The binder covers a surface of methylaspartate mutase from Marinobacter made of several helices, a short strand and nearby loops, where hydrophobic side chains lie among polar and charged ones. The sequence shown may be just one domain of the enzyme. All the structures and binding effects that follow are computed, and none is measured.

Target: MKKTCSKTVILGVAESDAHVVANKLIEARLEASGYEVVNLGACTPLSEFGQAYENHPESVAILIGTLNGHALQDLSDLLWMKQKFAVNCPVIVGGKLGLSPGKAQRVGQTLLNRGVDALINDIEDVLSYIQQGQYGLAKTG

Starting antibody Fv: VH: QVQLQQPGSELVRPGASVKLSCKASGYFFKFHLMHWVKQRPGQGLEWIGNIYAYDGYANYNEKFKRKATLTVDTSSNTAYMELSSLTSEDSAVYFCTVLANDYWGQGTSVTVSS VL: DVVMTQTPLSLPVSLGDQASISCRSSQSLLDEGGGIFLHWYLQKPGQSPKLLIYKVSNRASGVPDRFSGSGSGTDFTLKISRVEAEDLGVYFCSQSIDAPYTFGGGTKLEIK

Numbering runs sequentially along each chain. H: and L: mark the binder's heavy and light chains, and residues without a prefix belong to the target. Each round is built on, and compared with, the best design so far, called the working design.

Round 1 makes the change L:G33D in CDR-L1, where the glycine backbone hydrogen-bonds to Ser76. Looking at L:G33D, the predicted binding verdict is unfavorable, and the change is dropped. The variant has no reliable placement on the target. Glycine allows close approach and unusual backbone angles, and aspartate may interfere with either.

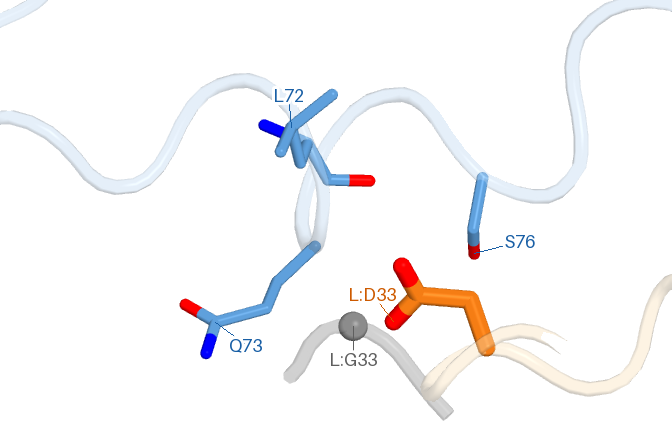
L:G33D near Leu72, Gln73 and Ser76, with the old side chain gray, the new one orange and target residues blue, as in all the close-ups. In every panel, a dashed line is a polar contact in that particular model; the text follows the consensus of the predictions, so the two can differ.

Round 2 combines H:F31I/H:Y57Q. H:Phe31 in CDR-H1 rests on Ala118, Ile120 and Tyr129, while H:Tyr57 in CDR-H2 lies against Gln105. Predicted binding goes down, so neither is kept. The complex cannot be modelled with confidence. Losing aromatic surface is a plausible cause, but we cannot say at which position.

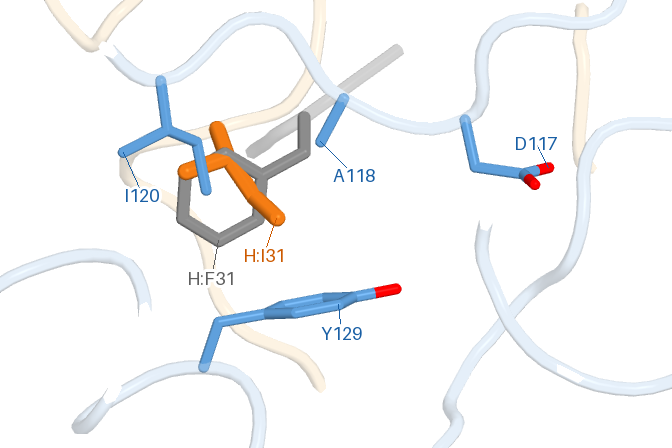
H:F31I beside Asp117, Ala118, Ile120 and Tyr129.

Round 3 tries H:F31I/H:H35Y, replacing the same phenylalanine along with the CDR-H1 histidine that hydrogen-bonds to Asn113. When introduced into this binder, the pair is predicted to impair binding and is set aside. No dependable pose emerges. Tyrosine may be too long to reproduce the histidine's bond, though the isoleucine could equally be responsible.

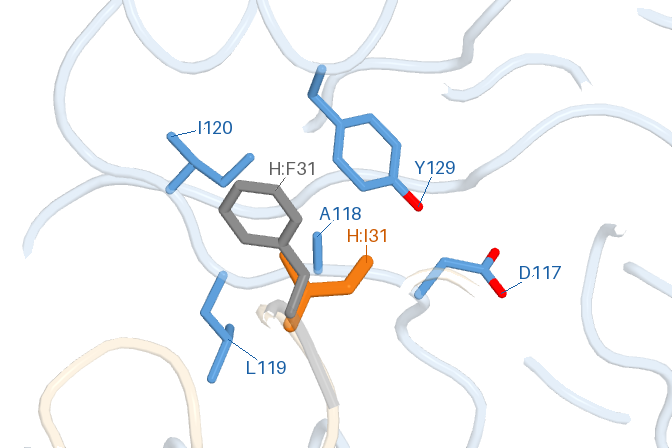
H:F31I near Ala118, Ile120 and Tyr129, with the variant laid onto the earlier design's pose.

Round 4 makes H:F31Y alone, adding a hydroxyl to the ring that sits on Ala118, Ile120 and Tyr129. The predicted verdict is unfavorable, and phenylalanine stays. With the binder's position uncertain, there are no contacts to explain why so modest a change costs anything here.

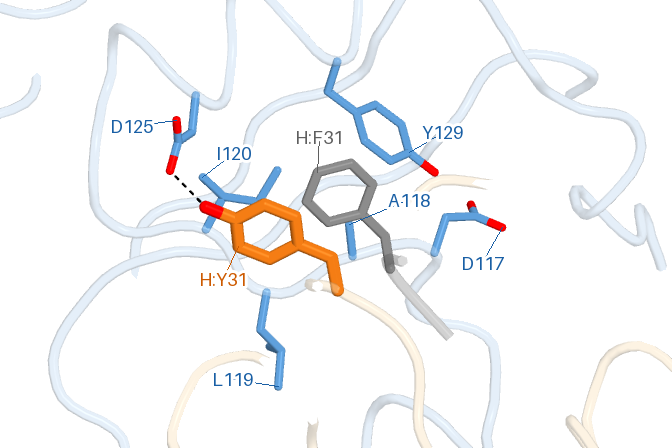
H:F31Y among Asp117, Ala118, Ile120, Asp125 and Tyr129.

Round 5 tests H:F31L/H:A100L. The phenylalanine covers the hydrophobic patch just described, and H:Ala100 in CDR-H3 sits against Asn113. Predicted binding falls, and both changes are discarded. Again the model finds no convincing arrangement. Leucine might cover the patch less well than a ring, or crowd Asn113 where a methyl group fits.

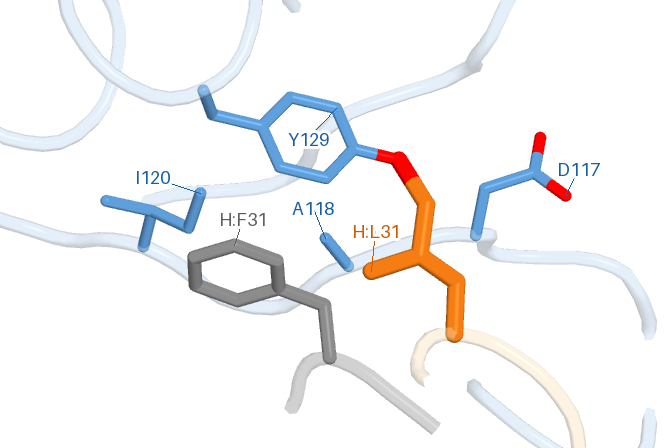
H:F31L beside Asp117, Ala118, Ile120 and Tyr129.

Round 6 introduces H:Y52R in CDR-H2. The tyrosine lies on Leu112 and Leu119 and hydrogen-bonds to the Leu119 backbone. This change is predicted to weaken binding and is not kept. Although the new pose is unresolved, a flexible, charged arginine seems a poor substitute for a ring that covers leucines while holding a hydroxyl near the strand.

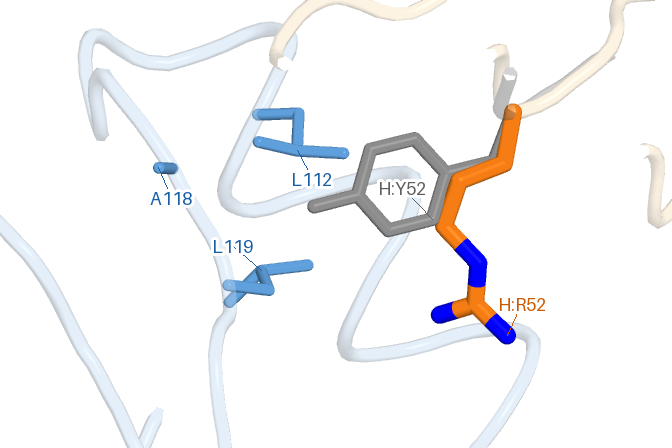
H:Y52R near Leu112, Ala118 and Leu119, with the variant laid onto the earlier design's pose.

Round 7 makes L:S96A in CDR-L3, where serine only grazes Arg114. Here the predicted binding verdict is favorable, and the variant becomes the working design. The backbone of L:Ala96 hydrogen-bonds to Arg114, and L:Asp31 now nestles against that arginine. Since the new bond uses the main chain, removing the hydroxyl probably helps indirectly, by letting the loop settle differently.

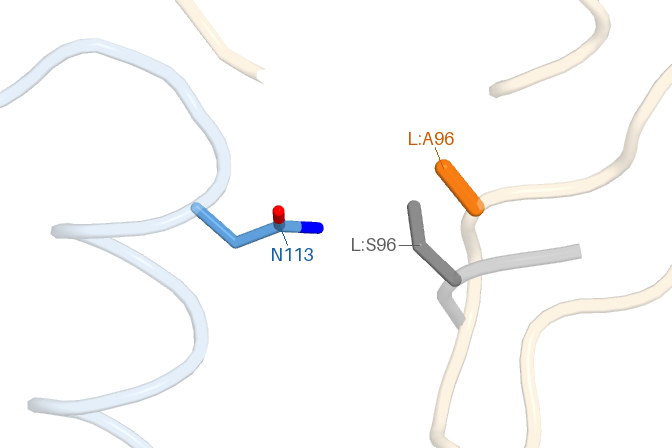
L:S96A with the target's Asn113.

Round 8 pairs H:L33S/L:F37L. H:Leu33 in CDR-H1 touches Gln109, Leu112 and Asn113, and L:Phe37 in CDR-L1 lies against Arg114. Predicted binding drops sharply, so both are rejected. No trustworthy pose remains. Each change removes nonpolar surface from the same target helix, and this round cannot separate their effects.

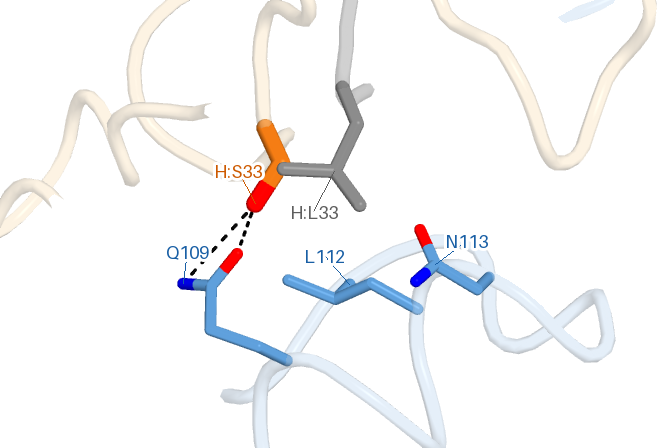
H:L33S beside Gln109, Leu112 and Asn113.

Round 9 takes L:F37L by itself, replacing the ring on Arg114. It is predicted to impair binding severely and is dropped, with the binder again lacking a clear placement. An aromatic face can lie along arginine and attract its positive charge, which leucine probably cannot match. This change could account for round 8, leaving the effect of H:L33S unknown.

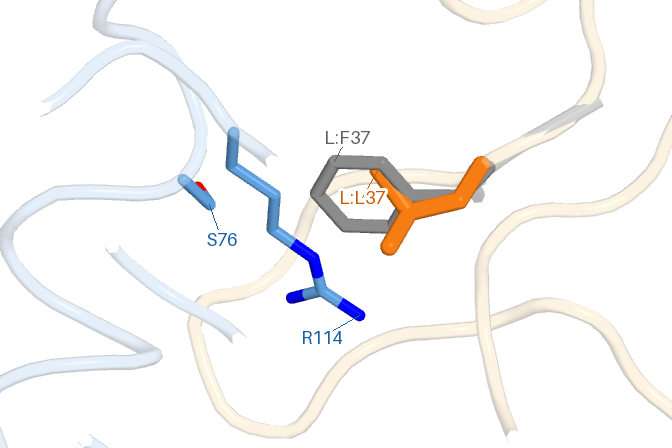
L:F37L near Ser76 and Arg114, with the variant laid onto the earlier design's pose.

Round 10 tries L:F37W, exchanging that phenyl ring on Arg114 for an indole. The predicted verdict is strongly favorable, and tryptophan joins the working design. L:Trp37 keeps Arg114 and also reaches Leu79. Nearby, L:Asp31 gives up its packing against Arg114 and hydrogen-bonds to Ser76, while L:Glu32 gains contact with Gln73 and a salt bridge to Arg114. The broader, electron-rich ring likely suits the arginine while spanning the gap to the neighboring helix.

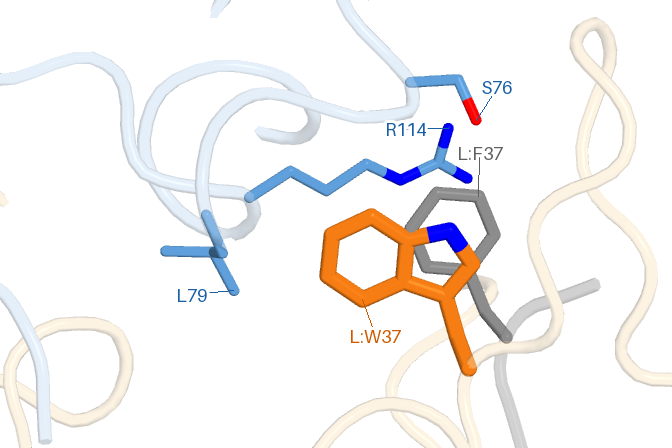
L:F37W with Ser76, Leu79 and Arg114.

Round 11 makes L:Y101S in CDR-L3, where tyrosine both leans on Asn113 and hydrogen-bonds to it. Predicted binding goes down steeply, and tyrosine is retained. Serine makes no lasting target contact. The bonds from H:His35 to Asn113 and from L:Asp31 to Ser76 also vanish, although H:Tyr54 engages Asp125. A hydroxyl apparently helps here only when a long side chain delivers it.

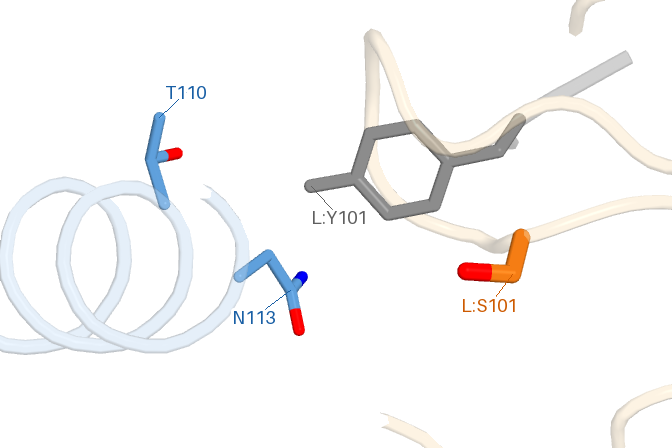
L:Y101S near Thr110 and Asn113.

Round 12 introduces L:K55Y in CDR-L2. The lysine forms a salt bridge with Asp77 and a hydrogen bond to the Ser76 backbone. The change is predicted to impair binding greatly and is discarded. The binder shifts, with L:Tyr55 touching Leu79 and Gly141 and bonding to the Asn113 backbone. H:Lys30 gains a salt bridge to Asp125, but H:His35 and H:Ala100 lose Asn113. The positive charge probably helps fix the binder's orientation, and the new contacts do not make up for it.

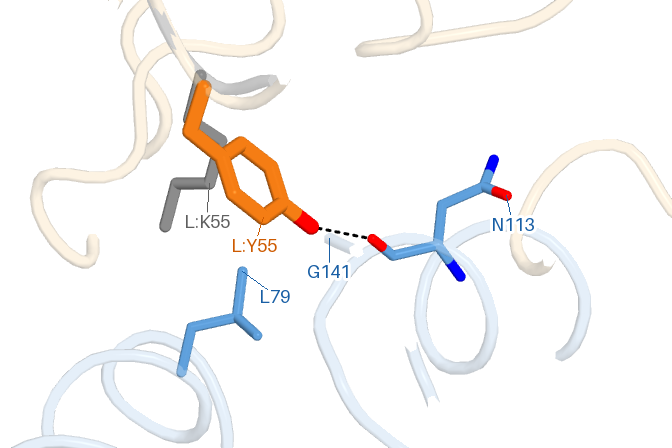
L:K55Y with Leu79, Asn113 and Gly141, the old binder laid onto the new pose.

Round 13 combines H:F28N/L:W37I. H:Phe28 in CDR-H1 rests on Tyr129 and Gln132, and L:Trp37 spans Leu79 and Arg114. The predicted verdict is strongly unfavorable, so neither is adopted. H:Asn28 hydrogen-bonds to Gln132, L:Ile37 holds no stable contact, and the binder moves, again pulling H:His35 and H:Ala100 off Asn113. Losing the indole is the natural suspect after rounds 9 and 10, but neither change is isolated.

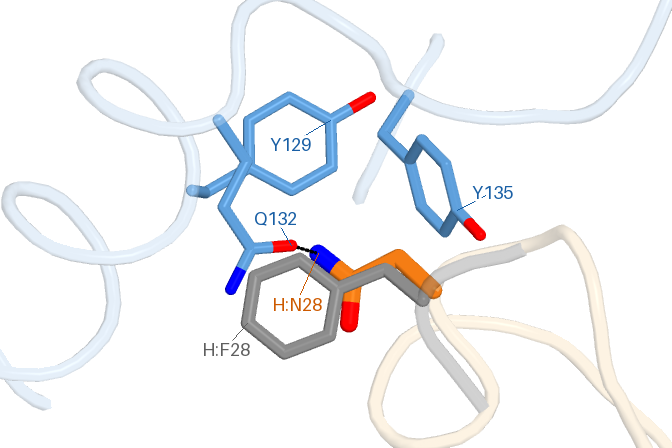
H:F28N near Tyr129, Gln132 and Tyr135, the old binder laid onto the new pose.

Round 14 makes H:F28Y, adding a hydroxyl to the ring on Tyr129 and Gln132. Predicted binding stays about where it was, and the working design keeps phenylalanine. The tyrosine only brushes Tyr129 and Gly133. That looser contact costs so little suggests this position tolerates some variation.

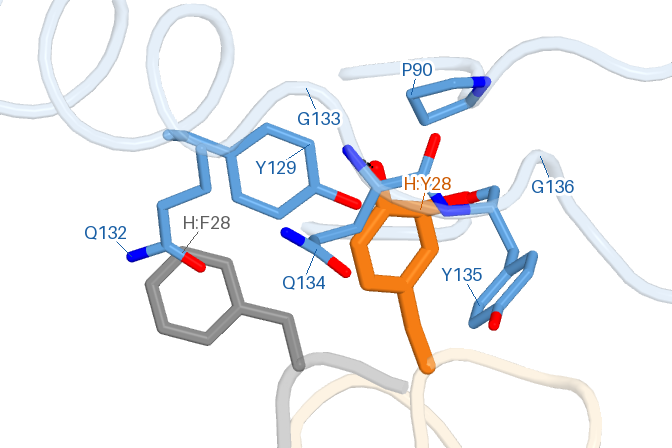
H:F28Y beside Tyr129, Gln132, Gly133 and Tyr135.

Round 15 tests H:N59Y/L:Y54S. H:Asn59 in CDR-H2 scarcely reaches Gln109, whereas the framework residue L:Tyr54 lies on Leu79 and Gln83 and hydrogen-bonds to the latter. Together they are predicted to impair binding and are left out. H:Tyr59 merely skims Arg106 and Gln109, and L:Ser54 loses hold of the target. Other light-chain bonds to Ser76 and Gln83 disappear, despite heavy-chain gains at Leu119 and Asp125. Weaker light-chain support is a plausible reason, though the changes are not tested apart.

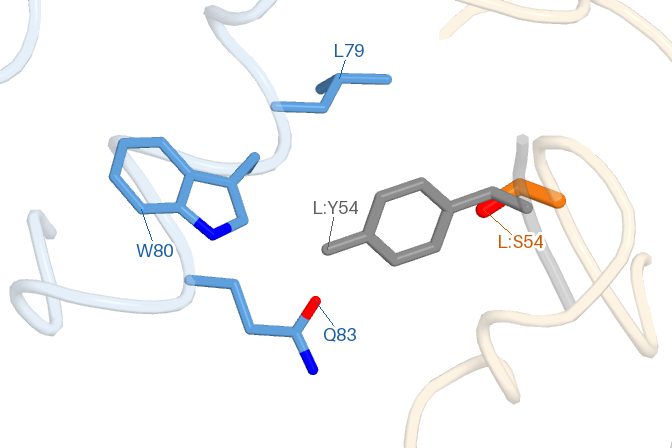
L:Y54S near Leu79, Trp80 and Gln83.

Round 16 pairs H:F31Y/H:N101D. H:Phe31 still covers Ala118, Ile120 and Tyr129, and H:Asn101 in CDR-H3 touches Leu137. The predicted verdict is favorable, and both enter the working design. H:Tyr31 keeps the same partners, while H:Asp101 has no persistent target contact. H:Tyr52 gains packing on Leu119, and H:Tyr54 reaches Ile120 and bonds to Asp125. Meanwhile H:His32 leaves Asp117, and L:Asp31 loses Ser76 and Arg114.

Closer seating of CDR-H2 may explain the gain. Recall that H:F31Y alone fared worse in round 4, before the light-chain changes. The difference could come from those changes, from H:N101D, or from their combination with the tyrosine.

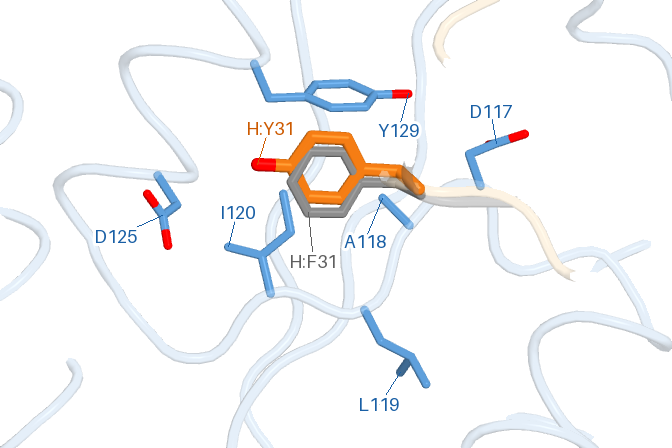
H:F31Y among Ala118, Leu119, Ile120, Asp125 and Tyr129.

Round 17 applies L:G33D to this updated design, in which the glycine lightly touches Ser76 and Asp77. Predicted binding goes down sharply, and the change is rejected. As in round 1, no credible pose results. A need for glycine's flexibility, or repulsion from Asp77, would fit both rounds.

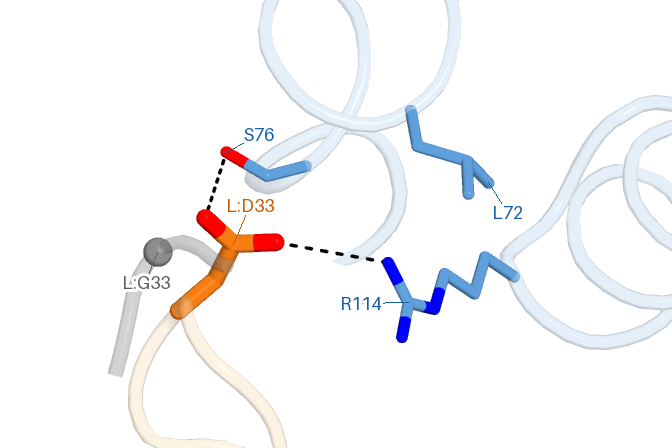
L:G33D near Leu72, Ser76 and Arg114.

The best design overall is the one from round 16, carrying H:F31Y/H:N101D/L:F37W/L:S96A. It is predicted to bind far better than the starting design, and its interface is modelled with moderate confidence.

Final design: VH: QVQLQQPGSELVRPGASVKLSCKASGYFFKYHLMHWVKQRPGQGLEWIGNIYAYDGYANYNEKFKRKATLTVDTSSNTAYMELSSLTSEDSAVYFCTVLADDYWGQGTSVTVSS VL: DVVMTQTPLSLPVSLGDQASISCRSSQSLLDEGGGIWLHWYLQKPGQSPKLLIYKVSNRASGVPDRFSGSGSGTDFTLKISRVEAEDLGVYFCSQAIDAPYTFGGGTKLEIK

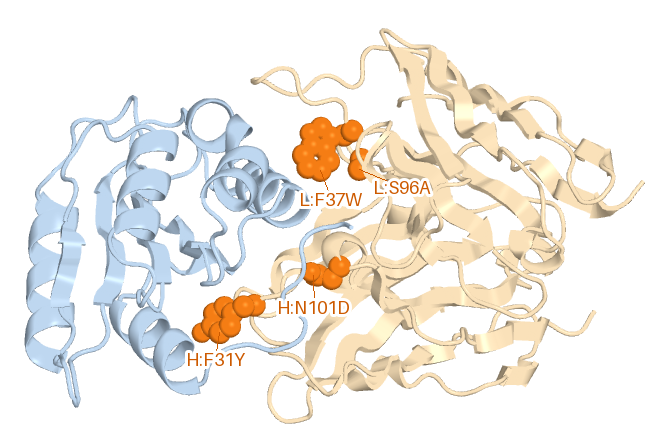
The whole final complex, with the target pale blue, the binder pale orange and side chains that differ from the start shown as orange spheres.

What does this target want from a binder? The predictions favor a firm hold on Asn113 and Arg114. The clearest preference is for a large aromatic at L:37, where tryptophan covers Arg114 and Leu79, with acidic L:Glu32 and the CDR-L3 backbone also engaging the arginine. Alanine is preferred to serine at L:96. Asn113 is held by hydrogen bonds from L:Tyr101 and H:His35, with small H:Ala100 alongside.

On the hydrophobic stretch of Leu112, Ala118, Leu119, Ile120 and Tyr129, the predictions favor rings at H:31 and H:52, supported by H:Leu33 and by H:Tyr54 reaching Asp125. Tyrosine at H:31 is favored only in the final combination with H:Asp101, while H:28 accepts phenylalanine or tyrosine.

They also favor keeping lysine at L:55 and glycine at L:33. The things to avoid are aspartate at L:33, arginine at H:52, an aliphatic side chain at L:37, a short one at L:101, and trading the charge at L:55 for a ring that draws the binder out of its pose.